# Designing a nanobody against a DUF385 domain-containing protein

The target is a DUF385 domain-containing protein from Candidatus Lokiarchaeota archaeon.

Target sequence: MEKKRRTPLEYRRYEDEIIIFAARGENATWVKNMRAYPKDVEATIGFHTFKPRIEFISEVGQKLKIIKWYIATYAKAARMLFGWDLENDDLETSNFEKLVNLLTMVLLHED

Starting nanobody, numbered sequentially along its chain: QVQLVESGGGPVEAGGSLRLSCAASGRTSSIGYLAWFRQAPGKEREFLSVLTWKRDKTSIADSVKGRFTMSRDPAKITVYLQMNGLKPEDTAVYYCAARRKGQVGLIYIAEFFDDWGQGTQVTVSS

Co-folded model of the target and the binder:
């Protein structure tokens, strides 16, 4: 008997692709399920349902680029999520090491 | 290293109030954020509130909004959690945590806080 699990997730469009993040990283239940059963994943955005091709971003440089893009693109969300303070925090001197290591990033490709 | 000491916990009747204190010492100039978390038995630590030290700006979790308020005394390097309208489900160990300046991480996730206090027990009876 198949079980379906529905997890509402906030997504963004990075270079026209759907990207989602797990704040709890690899400990998130939806991440574990997606890794275990990638062919069983369906995504629904609005009224559109599709079976994505799943890509986990593992390269540190790419993860860092995406984090910096997110902060630069979504200033309000960056303040709410990271406490990003434009007066005290700087993309060139701030330490992203722990965030890069803990955050899981997934691209959902629609073929 | 920053040392954090919580105080002000204890037993309280439902509907009552408590004010928790967290005094910071050590390398306090390194503090960027101070936060309150709690942990009920058998549960993960739950984010309650965070204060950005330089800007004196707070964020509070929806689950306690309207009942809990975070504030600071900059002269004493101390933050407070005012808890009103306490309920039995508020029973937990309450923790103070600090995150250093220049560290980028999620402000509501415990793993991104560097220094932790020992905790103070709050027990709300019905």
């Amino acid at each position: 008997m198949e079980k379906k699990r529905r997890t509402p997730l906030e997504y963004r469009r990075y270079e026209d692709e759907i990207i989602i993040f797990a704040a709890r990283g690899e400990n998130a239940t939806w991440v574990k399920n997606m890794r275990a059963y990638p062919k069983d994943v369906e995504a629904t955005i609005g009224f559109h349902t599709f079976k994505p091709r799943i890509e986990f971003i593992s390269e540190v440089g790419q993860k860092l680029k995406i984090i910096k893009w997110y902060i630069a693109t979504y200033a309000k969300a960056a303040r709410m999520l990271f406490g990003w303070d434009l007066e005290n925090d700087d993309l060139e001197t701030s330490n992203f090491e722990k965030l890069v290591n803990l955050l899981t990033m997934v691209l959902l490709h629609e073929d | 290293q920053v040392q954090l000491v919580e105080s002000g916990g204890g037993p309280v009747e439902a509907g009552g109030s408590l004010r928790l204190s967290c005094a910071a010492s050590g390398r306090t100039s390194s503090i960027g954020y101070l936060a309150w978390f709690r942990q009920a038995p058998g549960k993960e630590r739950e984010f309650l509130s965070v204060l950005t030290w330089k800007r004196d700006k707070t964020s509070i979790a929806d689950s306690v909004k309207g009942r809990f308020t975070m504030s600071r005394d900059p002269a004493k390097i101390t933050v407070y959690l005012q808890m009103n309208g306490l309920k039995p489900e508020d029973t937990a160990v309450y923790y103070c945590a600090a995150r250093r300046k220049g560290q980028v991480g999620l402000i509501y996730i415990a793993e991104f806080f560097d220094d932790w206090g020992q905790g103070t027990q709050v027990t709300v009876s019905s």

All structures here are computed, and all binding effects are predicted by scoring them, not measured.

## Trial 1

Q: What do Leu106→Met, Tyr108→Glu and Phe113→Tyr do in the binder's CDR3 loop?

A: They are predicted to weaken binding, so the starting design remains the template for further substitutions. Leu106 originally packs against target Ala23, Leu81 and Phe82, and Tyr108 against Leu81, while Phe113 has no lasting partner. The variant cannot be placed reliably, perhaps because this hydrophobic packing is disturbed.

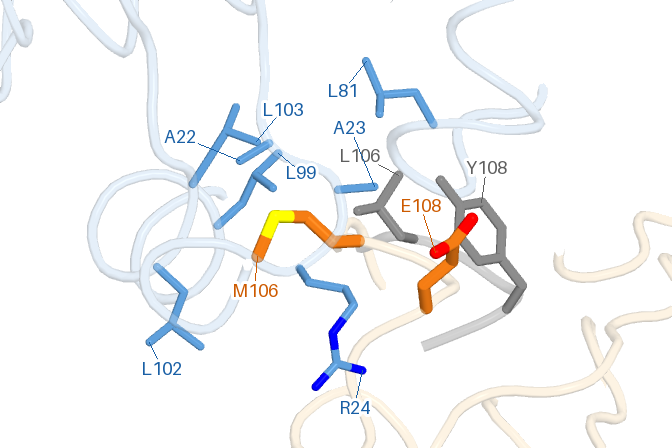
Leu106→Met and Tyr108→Glu near target Ala23 and Leu81, with old side chains gray, new ones orange and target residues blue. These views use one predicted model apiece and draw its polar contacts as dashes; a bond that most other predictions lack is treated as absent in the text.

## Trial 2

Q: How does the binder fare with Gly102→Ser, Phe112→Val and Asp114→Phe in CDR3?

A: Predicted binding is much weaker, with no dependable pose. In the template, Gly102 hydrogen-bonds to target Asn95 through the backbone, Phe112 rests on Lys98, Leu99 and Leu102, and Asp114 forms a salt bridge with Lys98. Valine covers less surface, and phenylalanine cannot pair charges; either may contribute.

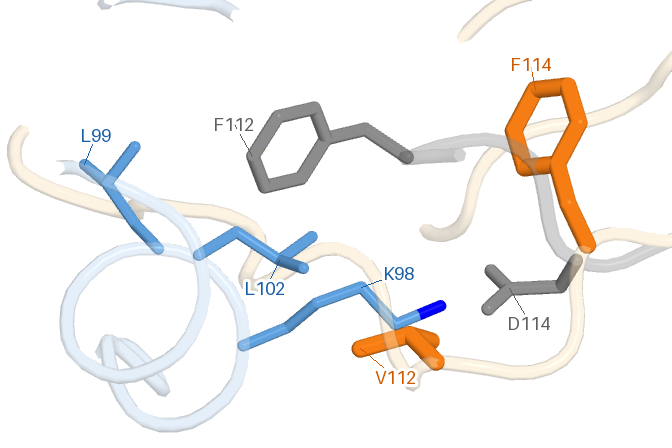
Phe112→Val and Asp114→Phe, laid onto the template's pose, beside target Lys98, Leu99 and Leu102.

## Trial 3

Q: What if the binder takes Tyr33→Val in CDR1, plus Gly105→Leu and Tyr108→Ala in CDR3?

A: Predicted binding is greatly reduced, and the pose becomes uncertain. Tyr33 packs on target Gly83 and hydrogen-bonds to its backbone, a bond valine's side chain cannot make. Alanine offers target Leu81 little surface, and leucine may crowd the spot where Gly105 grazes Leu81, Phe82 and Leu99.

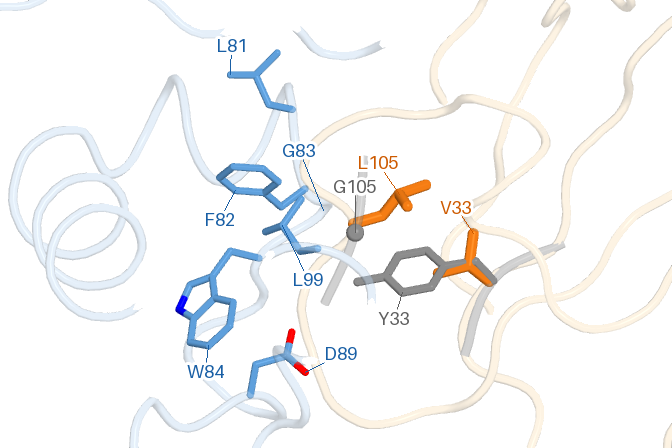
Gly105→Leu and Tyr33→Val, laid onto the template's pose, near target Leu81, Phe82 and Gly83.

## Trial 4

Q: And with Tyr33→Leu, Gly105→Tyr and Glu111→Arg in the binder?

A: This variant is predicted to bind far more weakly and has no clear placement. Tyr33's hydroxyl disappears and position 105 gains bulk again. Glu111's backbone bonds to target Lys98, so arginine here may bring like charges together.

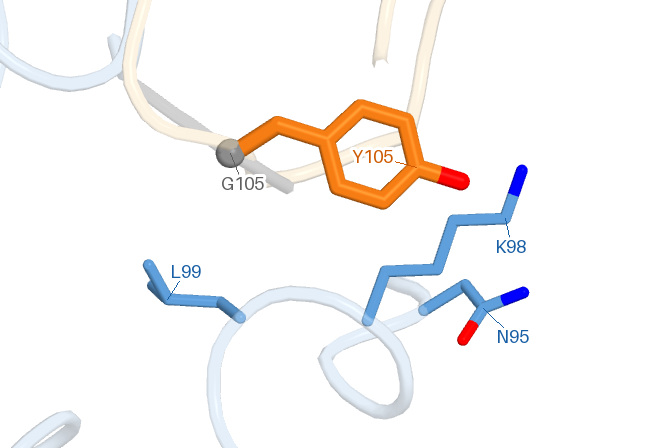
Gly105→Tyr near target Asn95, Lys98 and Leu99.

## Trial 5

Q: What follows from the binder's Arg55→Gln in CDR2, with Gly105→Arg and Tyr108→Trp?

A: Predicted binding is sharply reduced, and no trustworthy pose emerges. Neutral glutamine cannot keep Arg55's salt bridge to target Asp85. The other two substitutions enlarge residues beside target Leu81, where space may be limited.

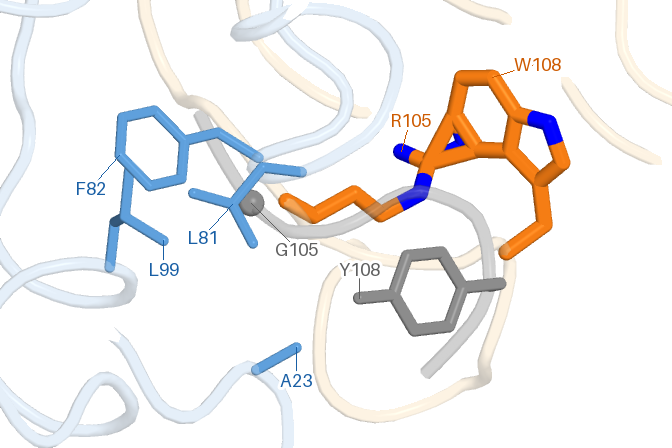
Gly105→Arg and Tyr108→Trp near target Leu81, Phe82 and Leu99.

## Trial 6

Q: How do Tyr33→Ile, Arg99→Pro and Phe112→Leu affect the binder?

A: They are predicted to weaken binding greatly, leaving its position unresolved. Tyr33 and CDR3's Arg99 hydrogen-bond to the target backbone at Gly83 and Phe82, respectively, and neither replacement has a donor. Leucine also removes the ring lying against target Lys98, Leu99 and Leu102.

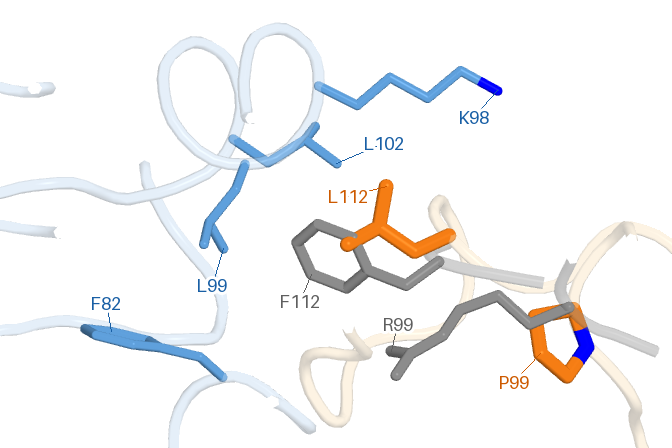
Phe112→Leu and Arg99→Pro near target Phe82, Lys98, Leu99 and Leu102.

## Trial 7

Q: What about Gly102→Trp, Tyr108→Phe and Glu111→Asp in the binder?

A: Predicted binding is weaker, without a reliable pose. The last two are conservative substitutions at contacts with target Leu81 and Lys98. Tryptophan could hinder Gly102's backbone pairing with target Asn95, though its effect is not isolated.

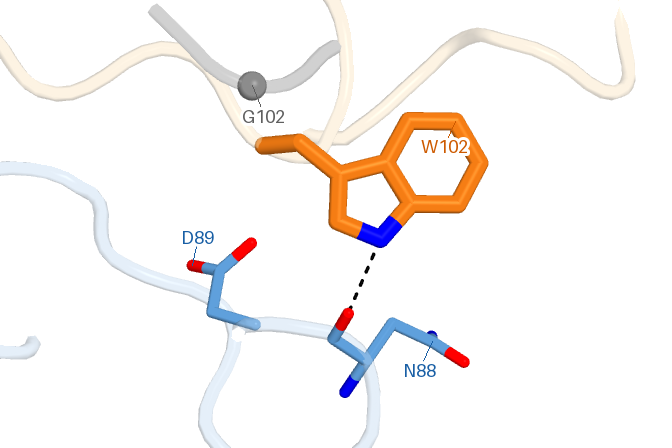
Gly102→Trp beside target Asn88 and Asp89.

## Trial 8

Q: Where do Arg99→Leu, Gly105→Lys and Leu106→Ile leave the binder?

A: It is far inferior by the score, with an uncertain placement. Leucine cannot reproduce Arg99's side-chain hydrogen bonding near target Phe82, and isoleucine reshapes the surface facing Ala23, Leu81 and Phe82. Every Gly105 replacement so far accompanies a large predicted loss, suggesting limited room, though other substitutions always come with it.

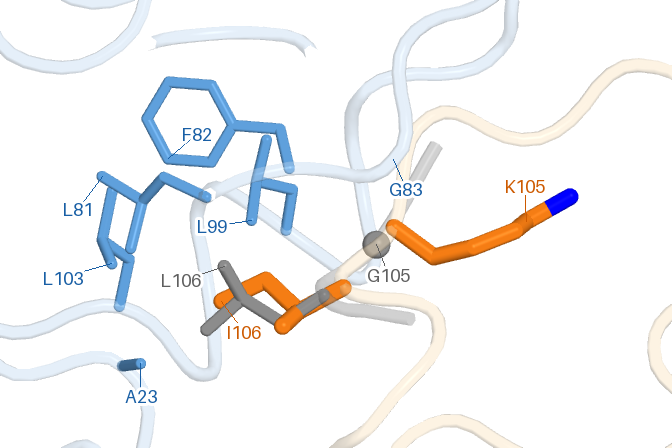
Leu106→Ile and Gly105→Lys near target Ala23, Leu81 and Phe82.

## Trial 9

Q: What happens with the binder's Leu106→Met, Ile107→Val and Phe112→Trp?

A: Predicted binding is much weaker, and the complex is poorly defined. CDR3's Ile107 packs on target Leu81 and Phe82 and pairs backbones with Leu81, while Leu106 and Phe112 also pack on the target. All three remain hydrophobic, so shape probably matters as well.

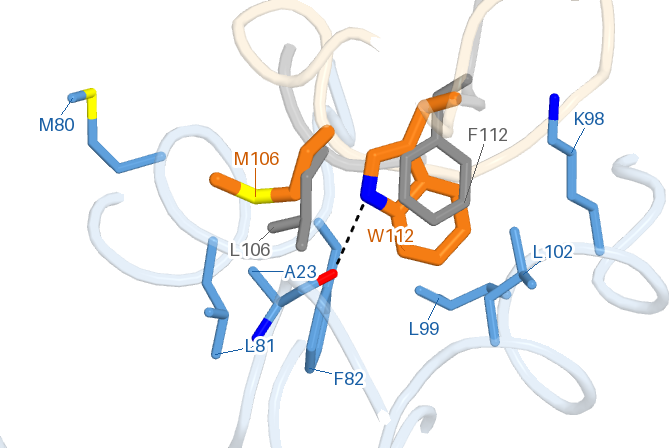
Leu106→Met and Phe112→Trp near target Leu81, Phe82, Lys98 and Leu102.

## Trial 10

Q: What does the binder's Ile109→Leu do alone in CDR3?

A: It is predicted to weaken binding, and the pose is no longer dependable. Ile109 only brushes target Ala23, so the contacts do not explain this.

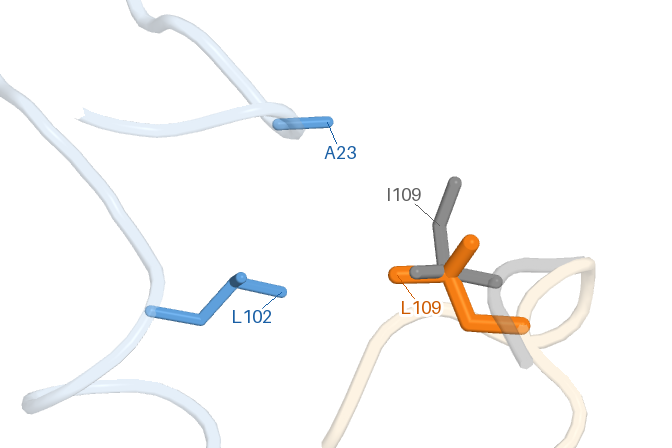
Ile109→Leu near target Ala23 and Leu102.

## Trial 11

Q: And the binder's Tyr108→Glu by itself?

A: Predicted binding is greatly reduced, with no convincing pose. A charged group replaces the ring against target Leu81, plausibly a poor match for that nonpolar neighbor. The loss is milder in trial 1, so the accompanying substitutions seem to matter.

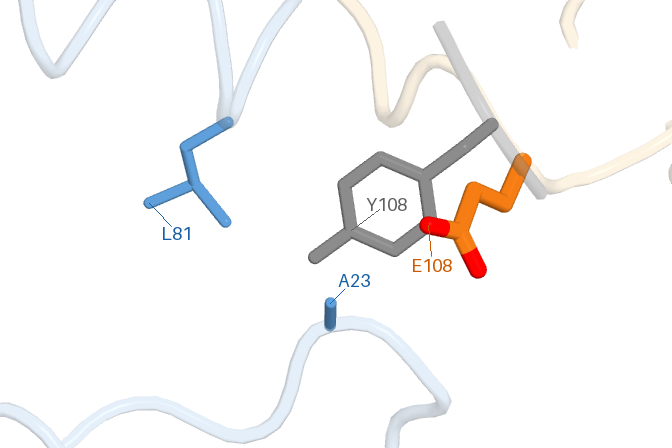
Tyr108→Glu near target Ala23 and Leu81.

## Trial 12

Q: How does the binder respond to Thr52→Arg in CDR2, with Leu106→Lys and Ile109→Leu?

A: It is predicted to bind more tightly, and this variant becomes the template. Thr52 has no regular partner, but Arg52 forms a salt bridge with target Asp85 and a hydrogen bond with Asn88. Lys106 still packs on target Leu81 and bonds to Met80's backbone, as suits a hydrocarbon chain with a charged tip. Leu109 lightly touches target Ala23 and Leu102.

The pose shifts: binder Gln103 and Val104 gain packing on target Lys98 and Asp89, respectively, while Tyr33 and Arg99 lose their bonds to the target backbone and Arg55 loses its bridge to Asp85. The new polar contacts may outweigh these losses, but no single substitution can be credited.

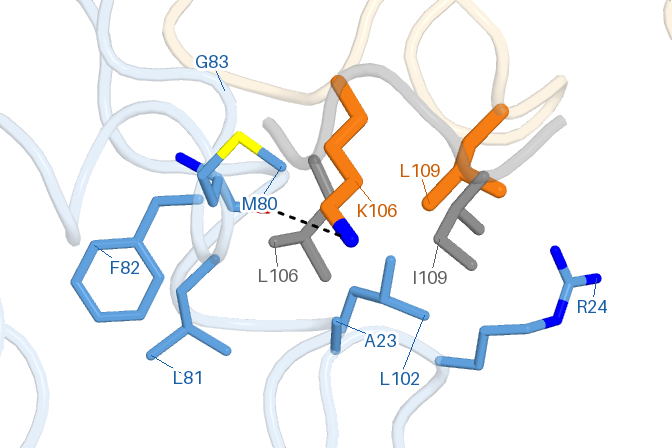
Leu106→Lys and Ile109→Leu near target Ala23, Met80, Leu81 and Leu102.

## Trial 13

Q: What comes of the binder's Lys57→Thr in CDR2, with Phe113→Met and Asp114→Asn?

A: Predicted binding is improved, and all three enter the template. Position 57 stays without a steady contact. Met113's backbone bonds to target Lys98, which Phe113 only skims, while Asn114 gives up the salt bridge to that lysine.

Binder Tyr33, Arg99 and Lys101 gain contacts with target Asp85, Gly83 and Asn88, respectively. Binder Arg52 loses its bond to Asn88, and the packing just gained by Gln103 and Val104 disappears. The benefit may come from this wider rearrangement.

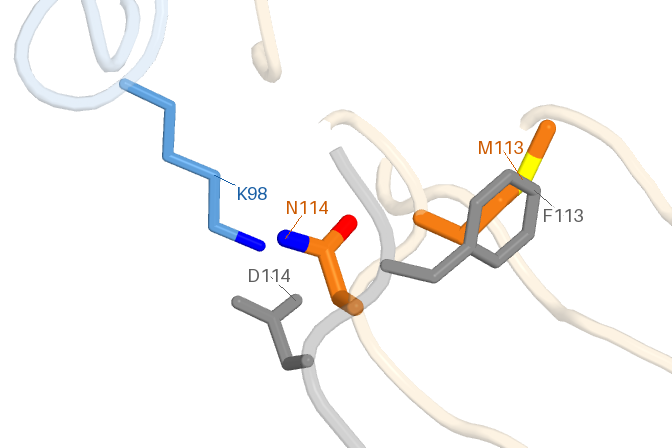
Asp114→Asn and Phe113→Met beside target Lys98.

## Trial 14

Q: What if the binder carries Gly32→Ala in CDR1, Arg55→Asp and Lys106→Phe?

A: Predicted binding is far weaker, and the placement is unclear. Arg55 now pairs with target Glu87, which aspartate would likely repel. Gly32 grazes target Asn88, and Lys106 grazes Ala23 and Met80 through Gly83, where a rigid ring might fit poorly.

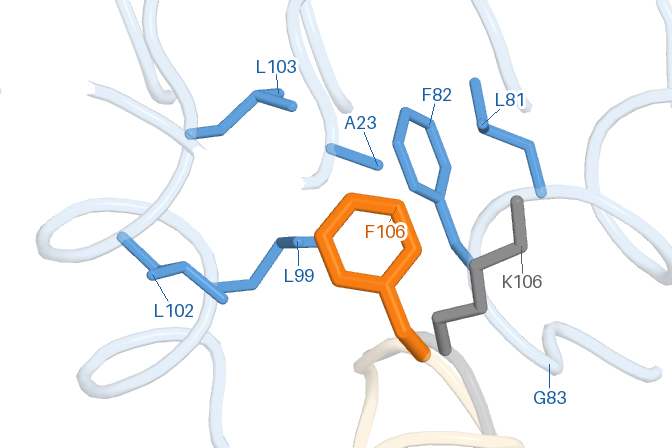
Lys106→Phe near target Ala23, Leu81, Phe82 and Gly83.

## Trial 15

Q: How do the binder's Tyr33→Arg, Gly102→Tyr and Asn114→Gln compare with the template?

A: They are predicted to weaken binding substantially, and no reliable pose remains. Gly102's backbone now bonds with target Asn88, Asp89, Ser94 and Asn95, a close fit that a bulky side chain could disrupt. Tyr33's bond to target Asp85 is also at stake, whereas Asn114 hardly reaches Lys98.

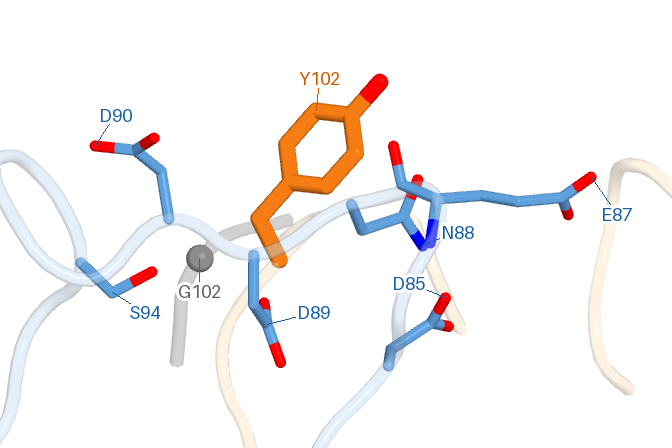
Gly102→Tyr, laid onto the template's pose, near target Asn88, Asp89 and Ser94.

## Trial 16

Q: What does Gly32→Ala alone do to the binder?

A: Predicted binding is reduced. Both residues just brush target Asn88; elsewhere, binder Lys106 gains packing on Leu81 and Ile107 loses it on Gly83. These contacts give no clear reason, though alanine may restrict CDR1's shape.

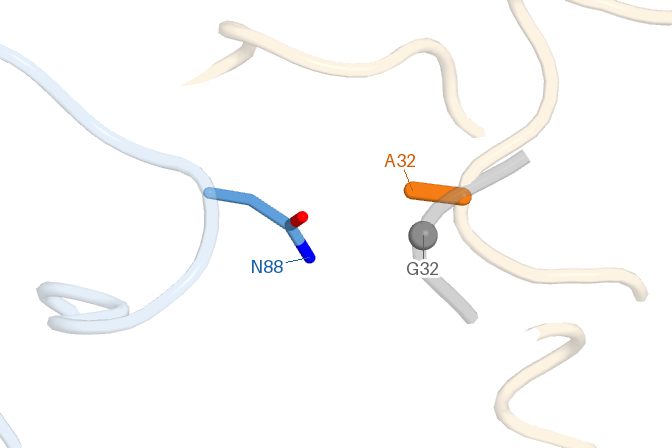
Gly32→Ala beside target Asn88.

## Trial 17

Q: What does the binder's Tyr108→Glu do on the present template?

A: It is predicted to strengthen binding and is carried forward. Neither residue holds a steady target contact, so the gain is unexplained. Tyr108 no longer packs on target Leu81, which may be why the substitution avoids the cost seen in trial 11.

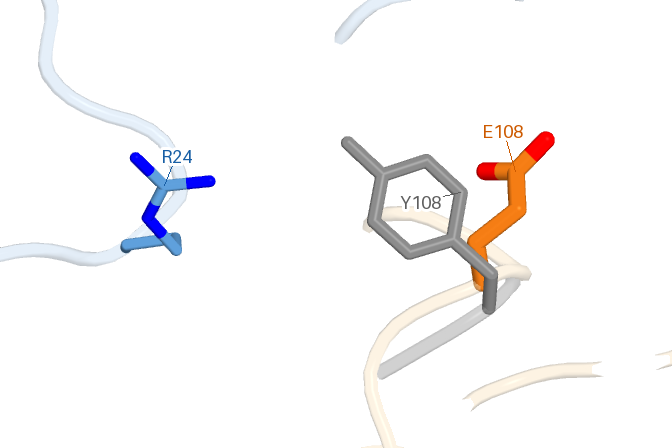
Tyr108→Glu near target Arg24.

## Trial 18

Q: What results from the binder's Arg55→Asp and Asp56→Gly in CDR2, with Ile107→Pro?

A: Predicted binding is much weaker. Asp55 loses the bridge to target Glu87, Pro107 loses the packing on Gly83, and position 56 has no steady partner either way. Binder Arg99 also releases target Gly83, and Lys101 and Gly102 lose contacts with Asn88. New contacts from binder Lys54, Gln103 and Lys106 to target Glu87, Lys98 and Phe82, respectively, apparently cannot compensate.

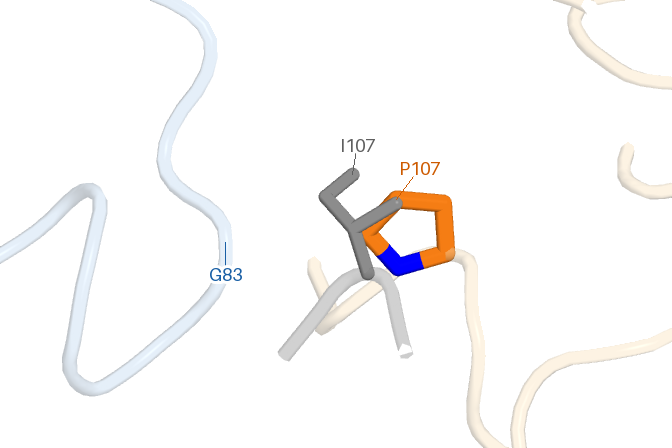
Ile107→Pro beside target Gly83.

## Trial 19

Q: And if the binder combines Arg55→Asp and Ile107→Pro with Arg100→Ala in CDR3?

A: It is predicted to bind more weakly, so the template stands. Positions 55 and 107 again lose target Glu87 and Gly83, while position 100 has no lasting contact before or after. Binder Tyr33, Arg52 and Arg99 lose their links to Asp85, Glu87 and Gly83, respectively, although Lys54, Gln103 and Lys106 gain Asn88, Lys98 and Met80. The two shared substitutions may underlie both this loss and the previous one.

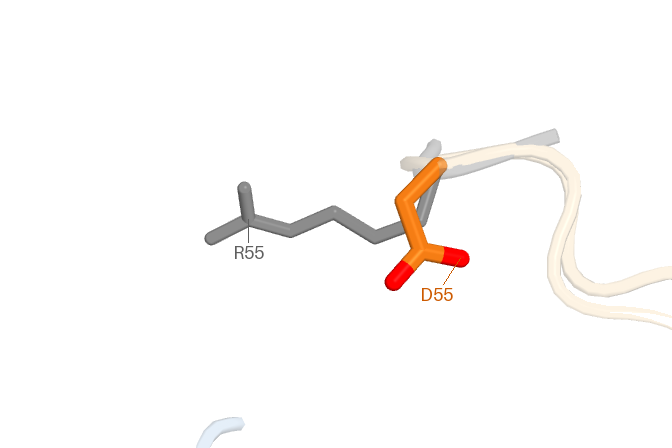
Arg55→Asp, with the old binder laid onto the new pose and no target residue close enough to draw.

## The final design

The best design comes from trial 17 and carries Thr52→Arg, Lys57→Thr, Leu106→Lys, Tyr108→Glu, Ile109→Leu, Phe113→Met and Asp114→Asn. Its predicted binding is far stronger than the starting design's, with moderate confidence in the interface.

Final sequence: QVQLVESGGGPVEAGGSLRLSCAASGRTSSIGYLAWFRQAPGKEREFLSVLRWKRDTTSIADSVKGRFTMSRDPAKITVYLQMNGLKPEDTAVYYCAARRKGQVGKIELAEFMNDWGQGTQVTVSS

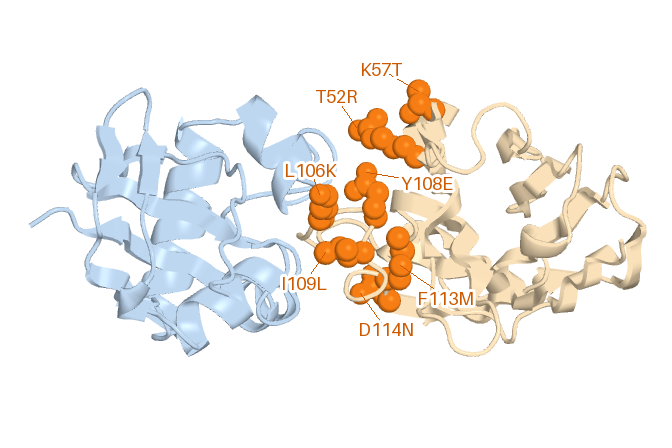
The final complex, with the target pale blue, the binder pale orange and side chains that differ from the start as orange spheres.

## What this target wants

The predictions favor positive and hydrogen-bonding side chains facing the target's acidic loop: binder Arg52 pairs with Asp85 and Glu87, Arg55 with Glu87, and Tyr33 bonds to Asp85. Binder Arg99 adds a bond to Gly83's backbone.

In CDR3, they favor glycine at 102 and 105, whose backbones bond to the target's Asn88–Asn95 stretch and Phe82, respectively. Hydrophobic residues supply much of the packing: binder Val104 on target Phe82, Trp84, Phe96 and Leu99, Ile107 on Gly83, and Phe112 on Lys98, Leu99 and Leu102. The backbones of binder Glu111 and Met113 also hold target Lys98.

The predictions disfavor alanine at binder position 32 and, on evidence from combined substitutions only, larger residues at 102 or 105, aspartate at 55, proline at 107, and replacing Tyr33, Arg99 or Phe112. Position 108 depends on context: glutamate is disfavored while tyrosine packs on target Leu81, but favored in the later template that lacks this contact.